# Shaping a minibinder for a ParA family protein

The target is a ParA family protein from Actinomycetes, possibly a single domain of it. Its site is a largely hydrophobic surface of helices and strands, bordered by loops.

Target sequence: MTTNEPFDRTGLDRVVALVNGKGGVLKTTLTANLGGLLAVSGWRVLLVDFDPQGNLGLDLGYRHTAKVDDDGMGMAQSLMFGAPLMPVKDIRPNLDVVPGGLHLDQAAAGLVSLAGKDARRAKLALAAALSPVADQYDIIFIDCPPGNEPLQLAALGAAAQIIVPTKTGPWRTRGPTGSRQAP

The starting binder has 65 residues, with three strands and a helix.

Starting sequence: MKKKEMVIFFVMKKGTRPVVVFFEVDADDYDEEELRKLALEEYHRRTGDKDDEGVELVVIKIPIN

Co-folded model of the target and the binder:
Amino acid sequence: MTTNEPFDRTGLDRVVALVNGKGGVLKTTLTANLGGLLAVSGWRVLLVDFDPQGNLGLDLGYRHTAKVDDDGMGMAQSLMFGAPLMPVKDIRPNLDVVPGGLHLDQAAAGLVSLAGKDARRAKLALAAALSPVADQYDIIFIDCPPGNEPLQLAALGAAAQIIVPTKTGPWRTRGPTGSRQAP
Amino acid sequence: MKKKEMVIFFVMKKGTRPVVVFFEVDADDYDEEELRKLALEEYHRRTGDKDDEGVELVVIKIPIN
């Protein structure tokens, strides 16, 4: 997308970001589990590992594999240079992934530089990267880093909905009535 | 003090945007069928889509202390 044209936001309503979990392991495990459950049910799912640590790849079993794990390079090139985003197809049936990894640190530095010139474009960089592929999926999850403000802002600029796991206790079930939306 | 949990519904339908609805509840004191009804009503409100054919609710529960 050129700098002088609006990018197409069609399909970004399917983007859900997971943010601010204690010790990214729970949030990342939740991302992997939600993606897996929806994919097994027949929904087309994209998981975006937006963390320089690449922990989603550990949960999904592809971390440090040469065939799948590009250490975040493809995403970094899309954010910094506008290269087409190329999700890795079918790491499970109906489940595609964009790997995270160390190149996202370079992308974060690039977003800081871009923000100095065009703050809106920096905040929308991930949205612009996802827009051309979004219609291939029924839902897209972004596994946000626990820190790294430039990446967090880009994720918020792409997401239509946000899940904020605010507590980390043992997982349990049951009970009736009560509602509250997290901010 | 009662233990809490977050109940998250993904309301999914082909051709419409997914809707995420979550509730903070007392873990031993809620009716999941009532929450499913509320989540579906929220889906109708947010999307304007009243046609429930093809709608699936995927649920996950997260304990909160």
């Amino acid at each position: 997308m050129t700098t002088n044209e609006p990018f197409d936001r069609t399909g970004l309503d399917r983007v859900v970001a997971l943010v601010n979990g204690k010790g990214g392991v729970l949030k990342t495990t939740l991302t992997a589990n939600l993606g897996g459950l929806l994919a097994v049910s027949g929904w087309r799912v994209l998981l975006v590992d937006f963390d320089p640590q690449g922990n989603l790849g550990l949960d999904l079993g592809y971390r440090h594999t040469a065939k799948v794990d590009d250490d975040g390079m493809g995403m970094a090139q899309s954010l910094m240079f506008g290269a087409p985003l190329m999700p890795v197809k079918d790491i499970r049936p109906n489940l595609d992934v964009v790997p995270g990894g160390l190149h996202l640190d370079q992308a974060a530095a690039g977003l800081v530089s871009l923000a100095g010139k065009d703050a809106r474009r920096a905040k929308l960089a991930l949205a612009a990267a996802l827009s051309p592929v979004a219609d291939q999926y029924d839902i897209i999850f972004i596994d946000c880093p626990p820190g790294n403000e430039p990446l967090q802002l880009a994720a918020l600029g792409a997401a239509a909905q946000i899940i904020v796991p605010t507590k980390t206790g043992p997982w349990r079930t049951r009970g009736p009535t009560g509602s509250r939306q997290a901010p | 003090m009662k233990k809490k949990e977050m109940v998250i519904f993904f309301v999914m339908k082909k051709g419409t945007r997914p809707v995420v609805v979550f509730f903070e509840v007392d873990a031993d004191d809620y009716d999941e069928e009532e929450l499913r009804k509320l989540a579906l009503e929220e889906y109708h409100r947010r999307t304007g889509d009243k046609d429930d054919e093809g709608v699936e609710l995927v649920v996950i529960k997260i304990p909160i202390n």

All structures here, and all verdicts on binding, are computed rather than measured. Each step makes replacements in the best design so far and is compared with it.

## Step 1: A27W, L35Q, V58F

Q: Binder Ala27 has no steady contact, Leu35 grazes target Gly178, and Val58 rests on target Leu38. Can A27W, L35Q and V58F be regarded as beneficial?

A: No, they are predicted to be highly detrimental. Trp27 and Gln35 make no lasting contact, while Phe58 spreads over target Leu37, Leu38, Ser41 and Trp43. The binder shifts, perhaps to accommodate the ring, and its Val20 leaves target Val16.

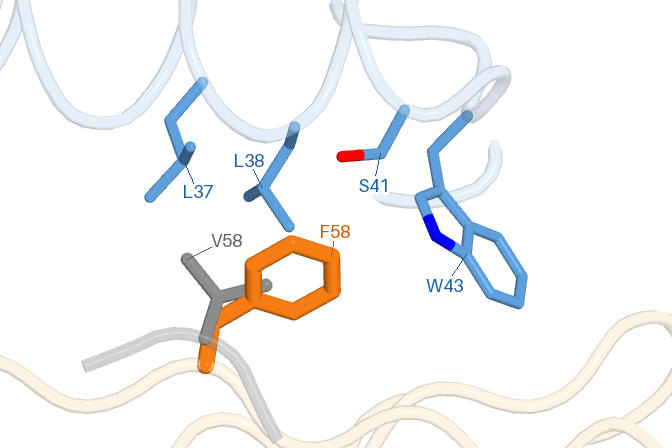
V58F is shown with the old side chain gray, the new one orange, and target Leu37, Leu38, Ser41 and Trp43 blue. In every panel, a dashed line is a polar contact in that particular model; the text goes by what most predictions agree on, which may be fewer bonds.

## Step 2: V20I, I62V, I64L

Q: Binder Val20 contacts target Val16, Gln161 and Ile163, Ile62 meets target Leu30, and Ile64 brushes target Lys167. Is binding better after V20I, I62V and I64L, or not?

A: Better, yes, by prediction, and all three carry forward. Ile20 keeps those neighbours but loses a backbone hydrogen bond to target Gln161. In a shifted pose, binder Met6, Ile8, Val62 and Leu64 gather around target Trp171. Covering that large ring plausibly explains the gain.

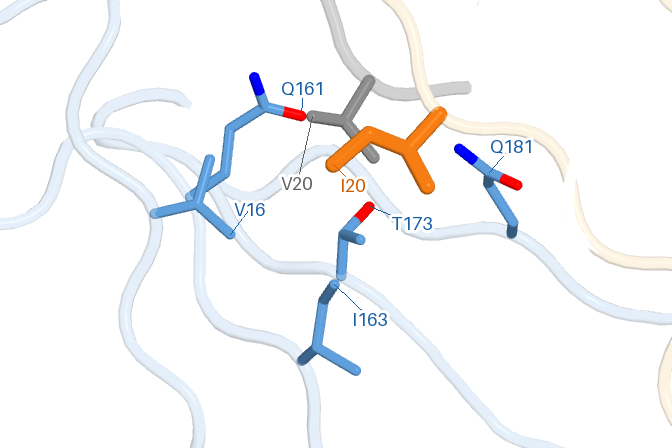
V20I is shown with target Val16, Gln161 and Ile163.

## Step 3: F10Y, F22Y

Q: Binder Phe10 sits among target Leu34, Leu38, Ile139 and Phe141, and Phe22 against target Ile163, Trp171, Arg172 and Thr173. Which tag fits F10Y with F22Y: better, worse or tie?

A: Far worse, as computed. No reliable pose emerges, so the new contacts are unknown. Each tyrosine adds a hydroxyl, which may be costly to bury among nonpolar side chains.

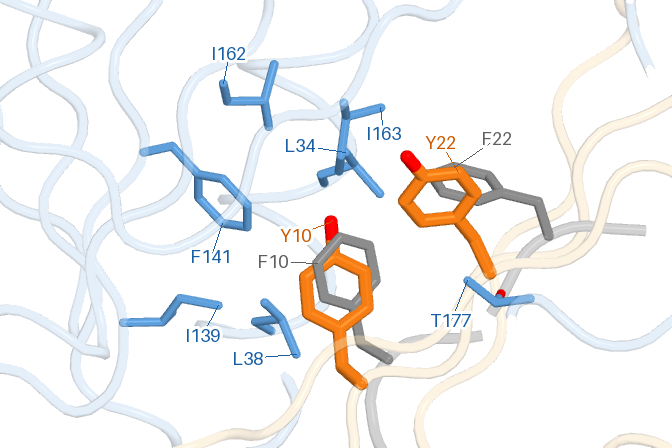
F10Y and F22Y appear with target Leu34, Leu38, Ile139, Phe141 and Ile163.

## Step 4: R17H, P18R, G54L

Q: Binder Arg17 lies on target Asp13, and Gly54 skims target Trp43. Binder Pro18 contacts target Arg14 and Ile139, with a backbone hydrogen bond to target Gln161. How do R17H, P18R and G54L rate?

A: Very harmful, most likely, and the prediction cannot place the binder with confidence. Proline and glycine both have unusual backbone preferences, so replacing them may distort the loops.

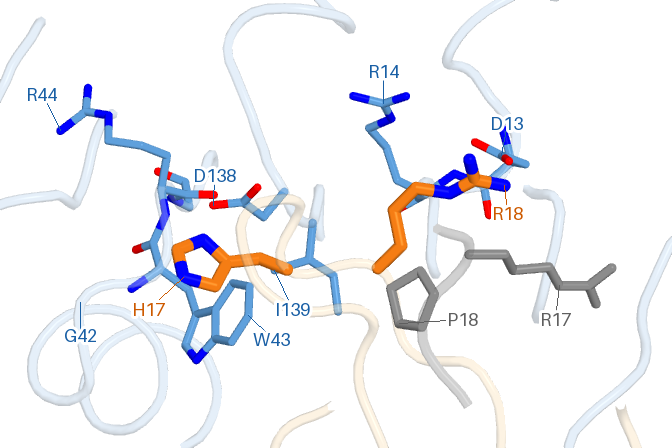
R17H and P18R are laid onto the earlier design's pose, beside target Asp13, Arg14 and Ile139.

## Step 5: M12L, V62A

Q: Binder Met12 touches target Leu38, Trp43 and Ile139, and Val62 touches target Trp171. Could M12L and V62A boost affinity?

A: No, predicted binding falls sharply. Ala62 still meets target Trp171, but Leu12 no longer reaches target Ile139. The binder moves, and its Phe10 loses target Leu38. Branched leucine may lack methionine's reach, though the smaller alanine could also contribute.

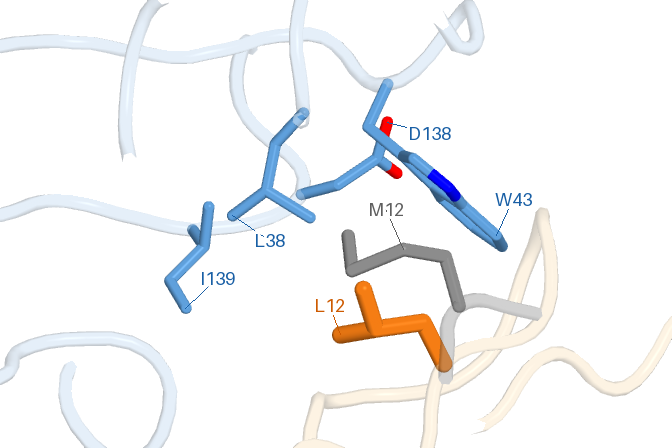
M12L is shown with target Leu38, Trp43, Asp138 and Ile139.

## Step 6: R17P, R46Q

Q: Binder Arg17 rests on target Asp13, while Arg46 only grazes target Gln181. Do R17P and R46Q compromise binding?

A: They don't; they strengthen it in the model, and both are kept. Pro17 stays on target Asp13, and Gln46 meets target Pro176. Target Arg180 gains a backbone hydrogen bond with binder Phe22, packing with Phe23 and a salt bridge with Glu42. Proline may steady the loop, and shedding positive charge may help that target arginine approach.

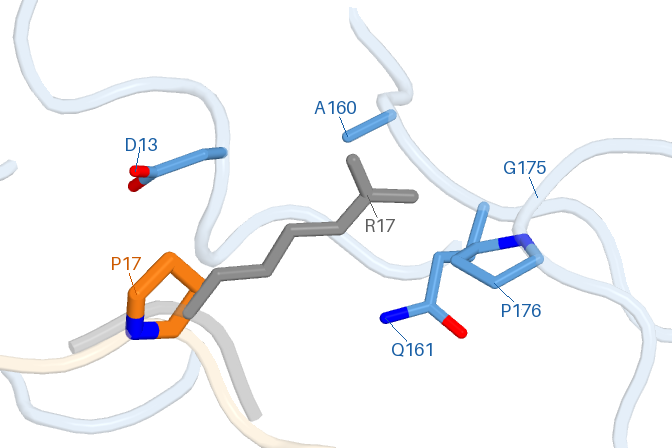
R17P appears with target Asp13, Gln161 and Pro176.

## Step 7: I8R, V62T

Q: Binder Ile8 and Val62 both lean on target Trp171. Can I8R and V62T be regarded as beneficial?

A: No, they are predicted to be detrimental. The pose changes: Arg8 contacts target Ile163 and hydrogen-bonds to the backbone of target Pro165, while Thr62 just reaches target Leu30. Both leave the tryptophan, as does binder Met6, suggesting that polar side chains break up this cluster.

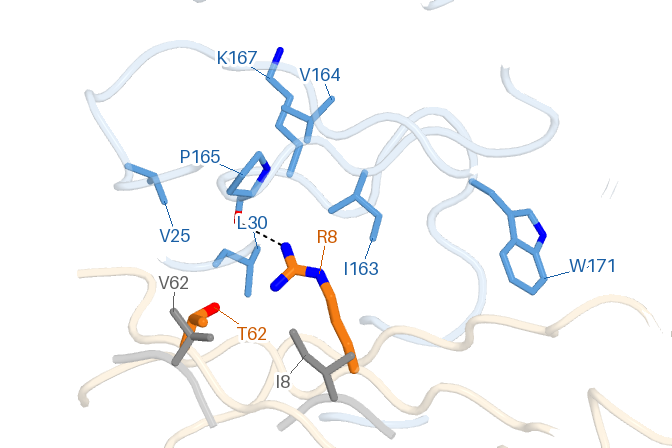
I8R and V62T are shown with target Leu30, Ile163, Pro165 and Trp171.

## Step 8: F10Y, E34N, L35D

Q: Binder Phe10 nestles among target Leu34, Leu38, Ile139 and Phe141. Binder Glu34 and Leu35 brush target Pro183 and Ala182, respectively. Is binding better after F10Y, E34N and L35D, or not?

A: It is computed to be far worse, with no dependable pose. F10Y is shared with step 3, which casts suspicion on its hydroxyl without isolating it. Asparagine and aspartate could also weaken the binder's helix.

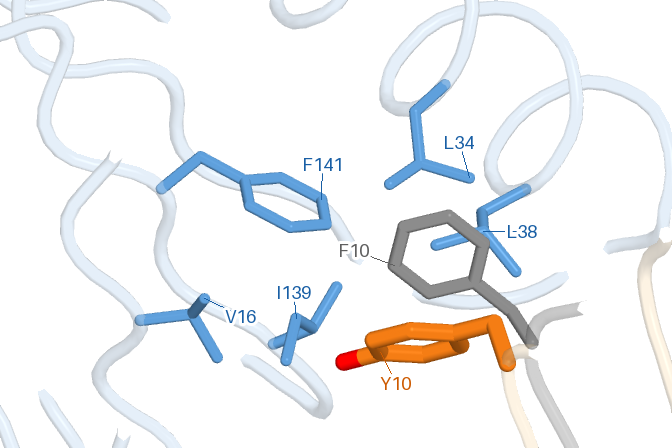
F10Y appears among target Val16, Leu34, Leu38, Ile139 and Phe141.

## Step 9: E5K, P17R, F22P

Q: Binder Glu5 has no stable contact, and Pro17 touches target Asp13. Binder Phe22 lies against target Ile163, Trp171 and Arg172, with a backbone hydrogen bond to target Arg180. Is the E5K, P17R, F22P variant better, worse or tied?

A: Far worse, by prediction. Lys5 remains unengaged, Arg17 touches target Asp13 and Pro176, and Pro22 merely grazes target Pro183 in a shifted pose. Proline removes both the aromatic ring and a backbone hydrogen-bond donor, probably damaging packing and strand together.

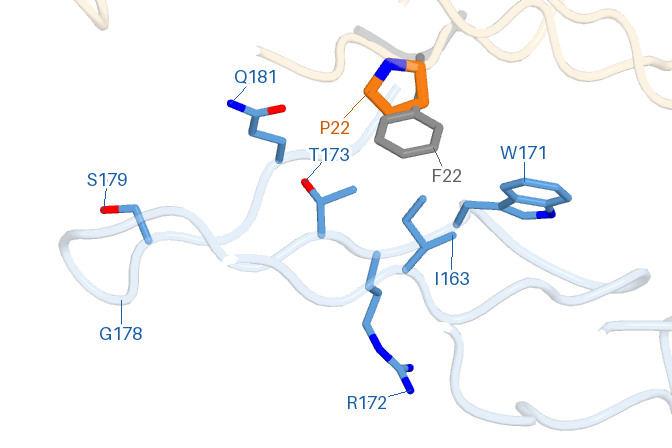
F22P is shown with target Ile163, Trp171 and Arg172.

## Step 10: E24R, D29N, I60H

Q: Binder Glu24 skims target Arg180, Gln181 and Ala182, Asp29 has no steady partner, and Ile60 contacts target Leu34 and Leu37. How do E24R, D29N and I60H rate?

A: Beneficial, the prediction says, and all three carry forward. Arg24 hydrogen-bonds to the backbone of target Lys167 and Gly169 and rests on target Thr168. His60 keeps both leucine contacts, and Asn29 stays free. Arginine suits exposed backbone carbonyls, but the gain cannot be assigned to any one replacement.

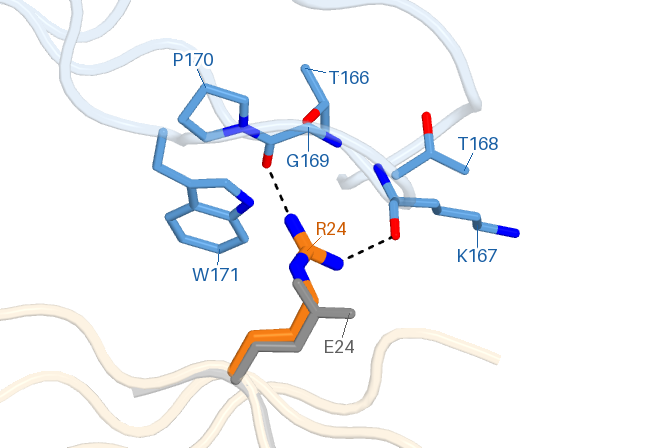
E24R appears beside target Lys167, Thr168 and Gly169.

## Step 11: Q46V, V58F, H60F

Q: Binder Gln46 meets target Pro176, Val58 meets target Leu37 and Leu38, and His60 meets target Leu34 and Leu37. Could Q46V, V58F and H60F boost affinity?

A: No, they are expected to reduce it. Val46 only brushes target Thr177, Phe58 contacts target Leu38, Ser41 and Trp43, and Phe60 adds target Asn33. Binder Phe10 and Met12 both lose target Leu38. As in step 1, a ring at position 58 may disturb existing packing.

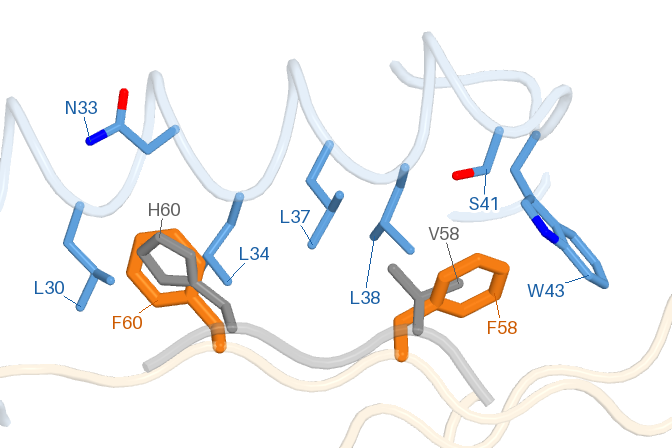
V58F and H60F are shown with target Asn33, Leu34, Leu37, Leu38, Ser41 and Trp43.

## Step 12: F22V, E56H, H60V

Q: Binder Phe22 contacts target Ile163, Trp171 and Arg172, Glu56 hydrogen-bonds to target Trp43, and His60 rests on target Leu34 and Leu37. Do F22V, E56H and H60V compromise binding?

A: Yes, predicted binding is severely compromised. Val60 keeps its neighbours, His56 touches target Trp43 without the hydrogen bond, and Val22 has no steady contact. The binder shifts, taking its Met6 and Ile8 off target Trp171. Losing the ring at position 22 is the likeliest cause.

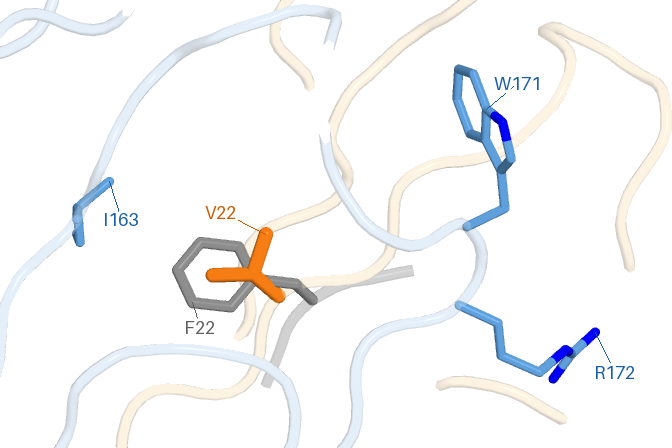
F22V appears with target Ile163, Trp171 and Arg172.

## Step 13: I20Q, L64N

Q: Binder Ile20 touches target Val16 and Gln161, with a backbone hydrogen bond to target Arg172, and Leu64 lies on target Trp171. Can I20Q and L64N be regarded as beneficial?

A: No, they are modelled as detrimental. Gln20 hydrogen-bonds to target Gln161 and Thr177, and Asn64 to the backbone of target Thr166, Lys167 and Gly169. Polar groups must give up water to form such bonds, which may therefore fail to repay the lost hydrophobic packing.

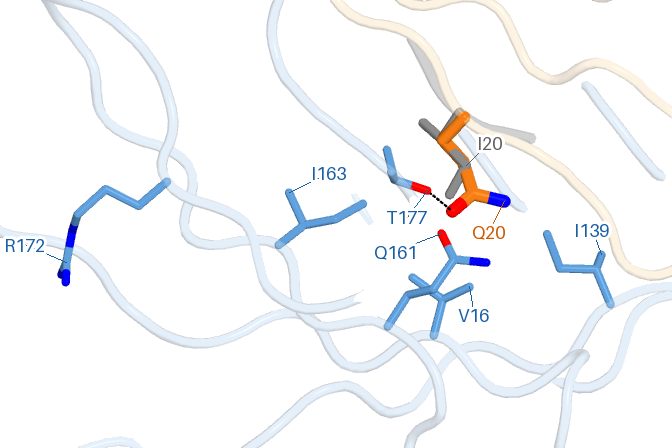
I20Q is shown with target Val16, Gln161, Arg172 and Thr177.

## Step 14: F22K, R45Y, V59Q

Q: Binder Phe22 sits against target Ile163, Trp171 and Arg172, Arg45 has no lasting contact, and Val59 grazes target Leu37. Is binding better after F22K, R45Y and V59Q, or not?

A: It is predicted to be worse. Lys22 hydrogen-bonds to the backbone of target Ile162, Tyr45 meets target Arg180, and Gln59 still grazes target Leu37. The pose moves, and binder Met6 and Ile8 again leave target Trp171, suggesting that Phe22 helps organise that cluster.

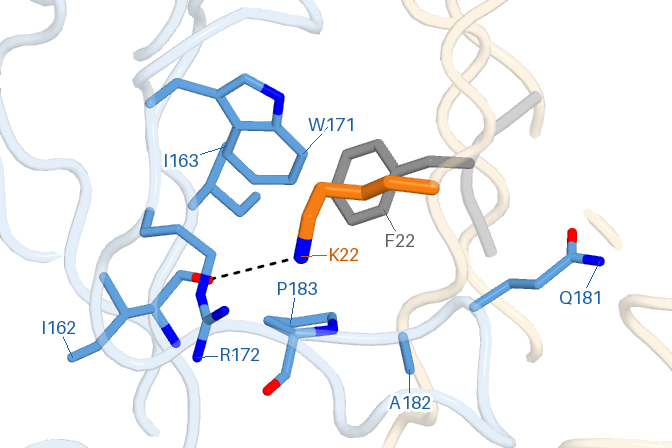
F22K appears with target Ile162, Ile163, Trp171 and Arg172.

## Step 15: F9I, R24E, E56T

Q: Binder Phe9 has no steady contact, Arg24 hydrogen-bonds to target Lys167 and Gly169, and Glu56 to target Trp43. Which tag fits F9I, R24E and E56T: better, worse or tie?

A: Roughly a tie in the prediction, so none is adopted. Ile9 and Glu24 are unengaged, and Thr56 touches target Trp43 without the hydrogen bond. The lost bonds appear to matter little, unless another change offsets them.

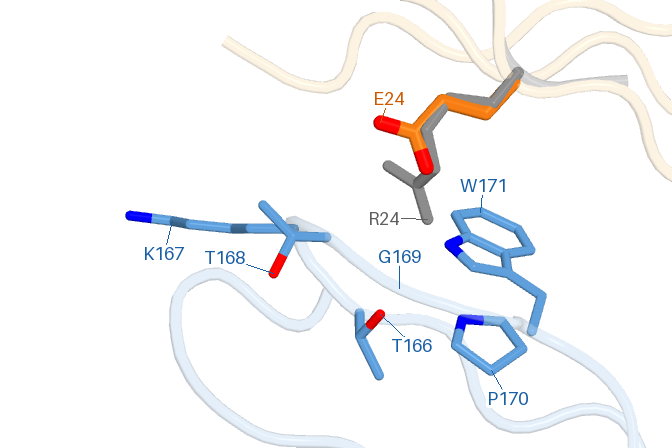
R24E is shown beside target Lys167, Thr168 and Gly169.

## What this target wants from a binder

The overall best design comes from step 10 and carries R17P, V20I, E24R, D29N, R46Q, I60H, I62V and I64L. It is predicted to bind far better than the start, with a confidently modelled interface.

Final sequence: MKKKEMVIFFVMKKGTPPVIVFFRVDADNYDEEELRKLALEEYHRQTGDKDDEGVELVVHKVPLN

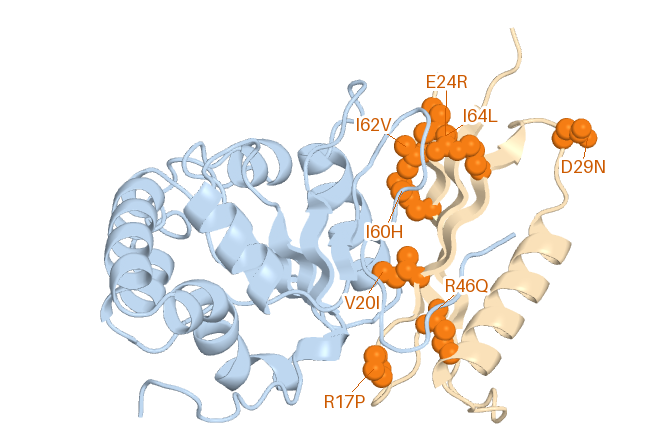
The final complex shows the target pale blue, the binder pale orange, and side chains that differ from the start as orange spheres.

The predictions favor a hydrophobic face on the binder's strands, although no replacement is tested alone. Binder Phe10 occupies the patch formed by target Leu34, Leu38, Ile139 and Phe141, with flexible Met12 reaching between target Trp43 and Ile139. Binder Phe22 spans target Ile163 and Trp171, and nonpolar side chains at binder positions 6, 8, 62 and 64 surround that tryptophan.

Around these anchors, the favored binder has prolines at 17 and 18, isoleucine at 20, compact valine at 58 and histidine at 60. At the rim, its Lys14 forms a salt bridge with target Asp138 and its Gln46 rests on target Pro176, while hydrogen bonds from binder positions 24 and 56 seem optional.

The predictions argue against tyrosine at binder position 10, giving up phenylalanine at 22, a bulky ring at 58, and trading nonpolar contact with target Trp171 for extra hydrogen bonds.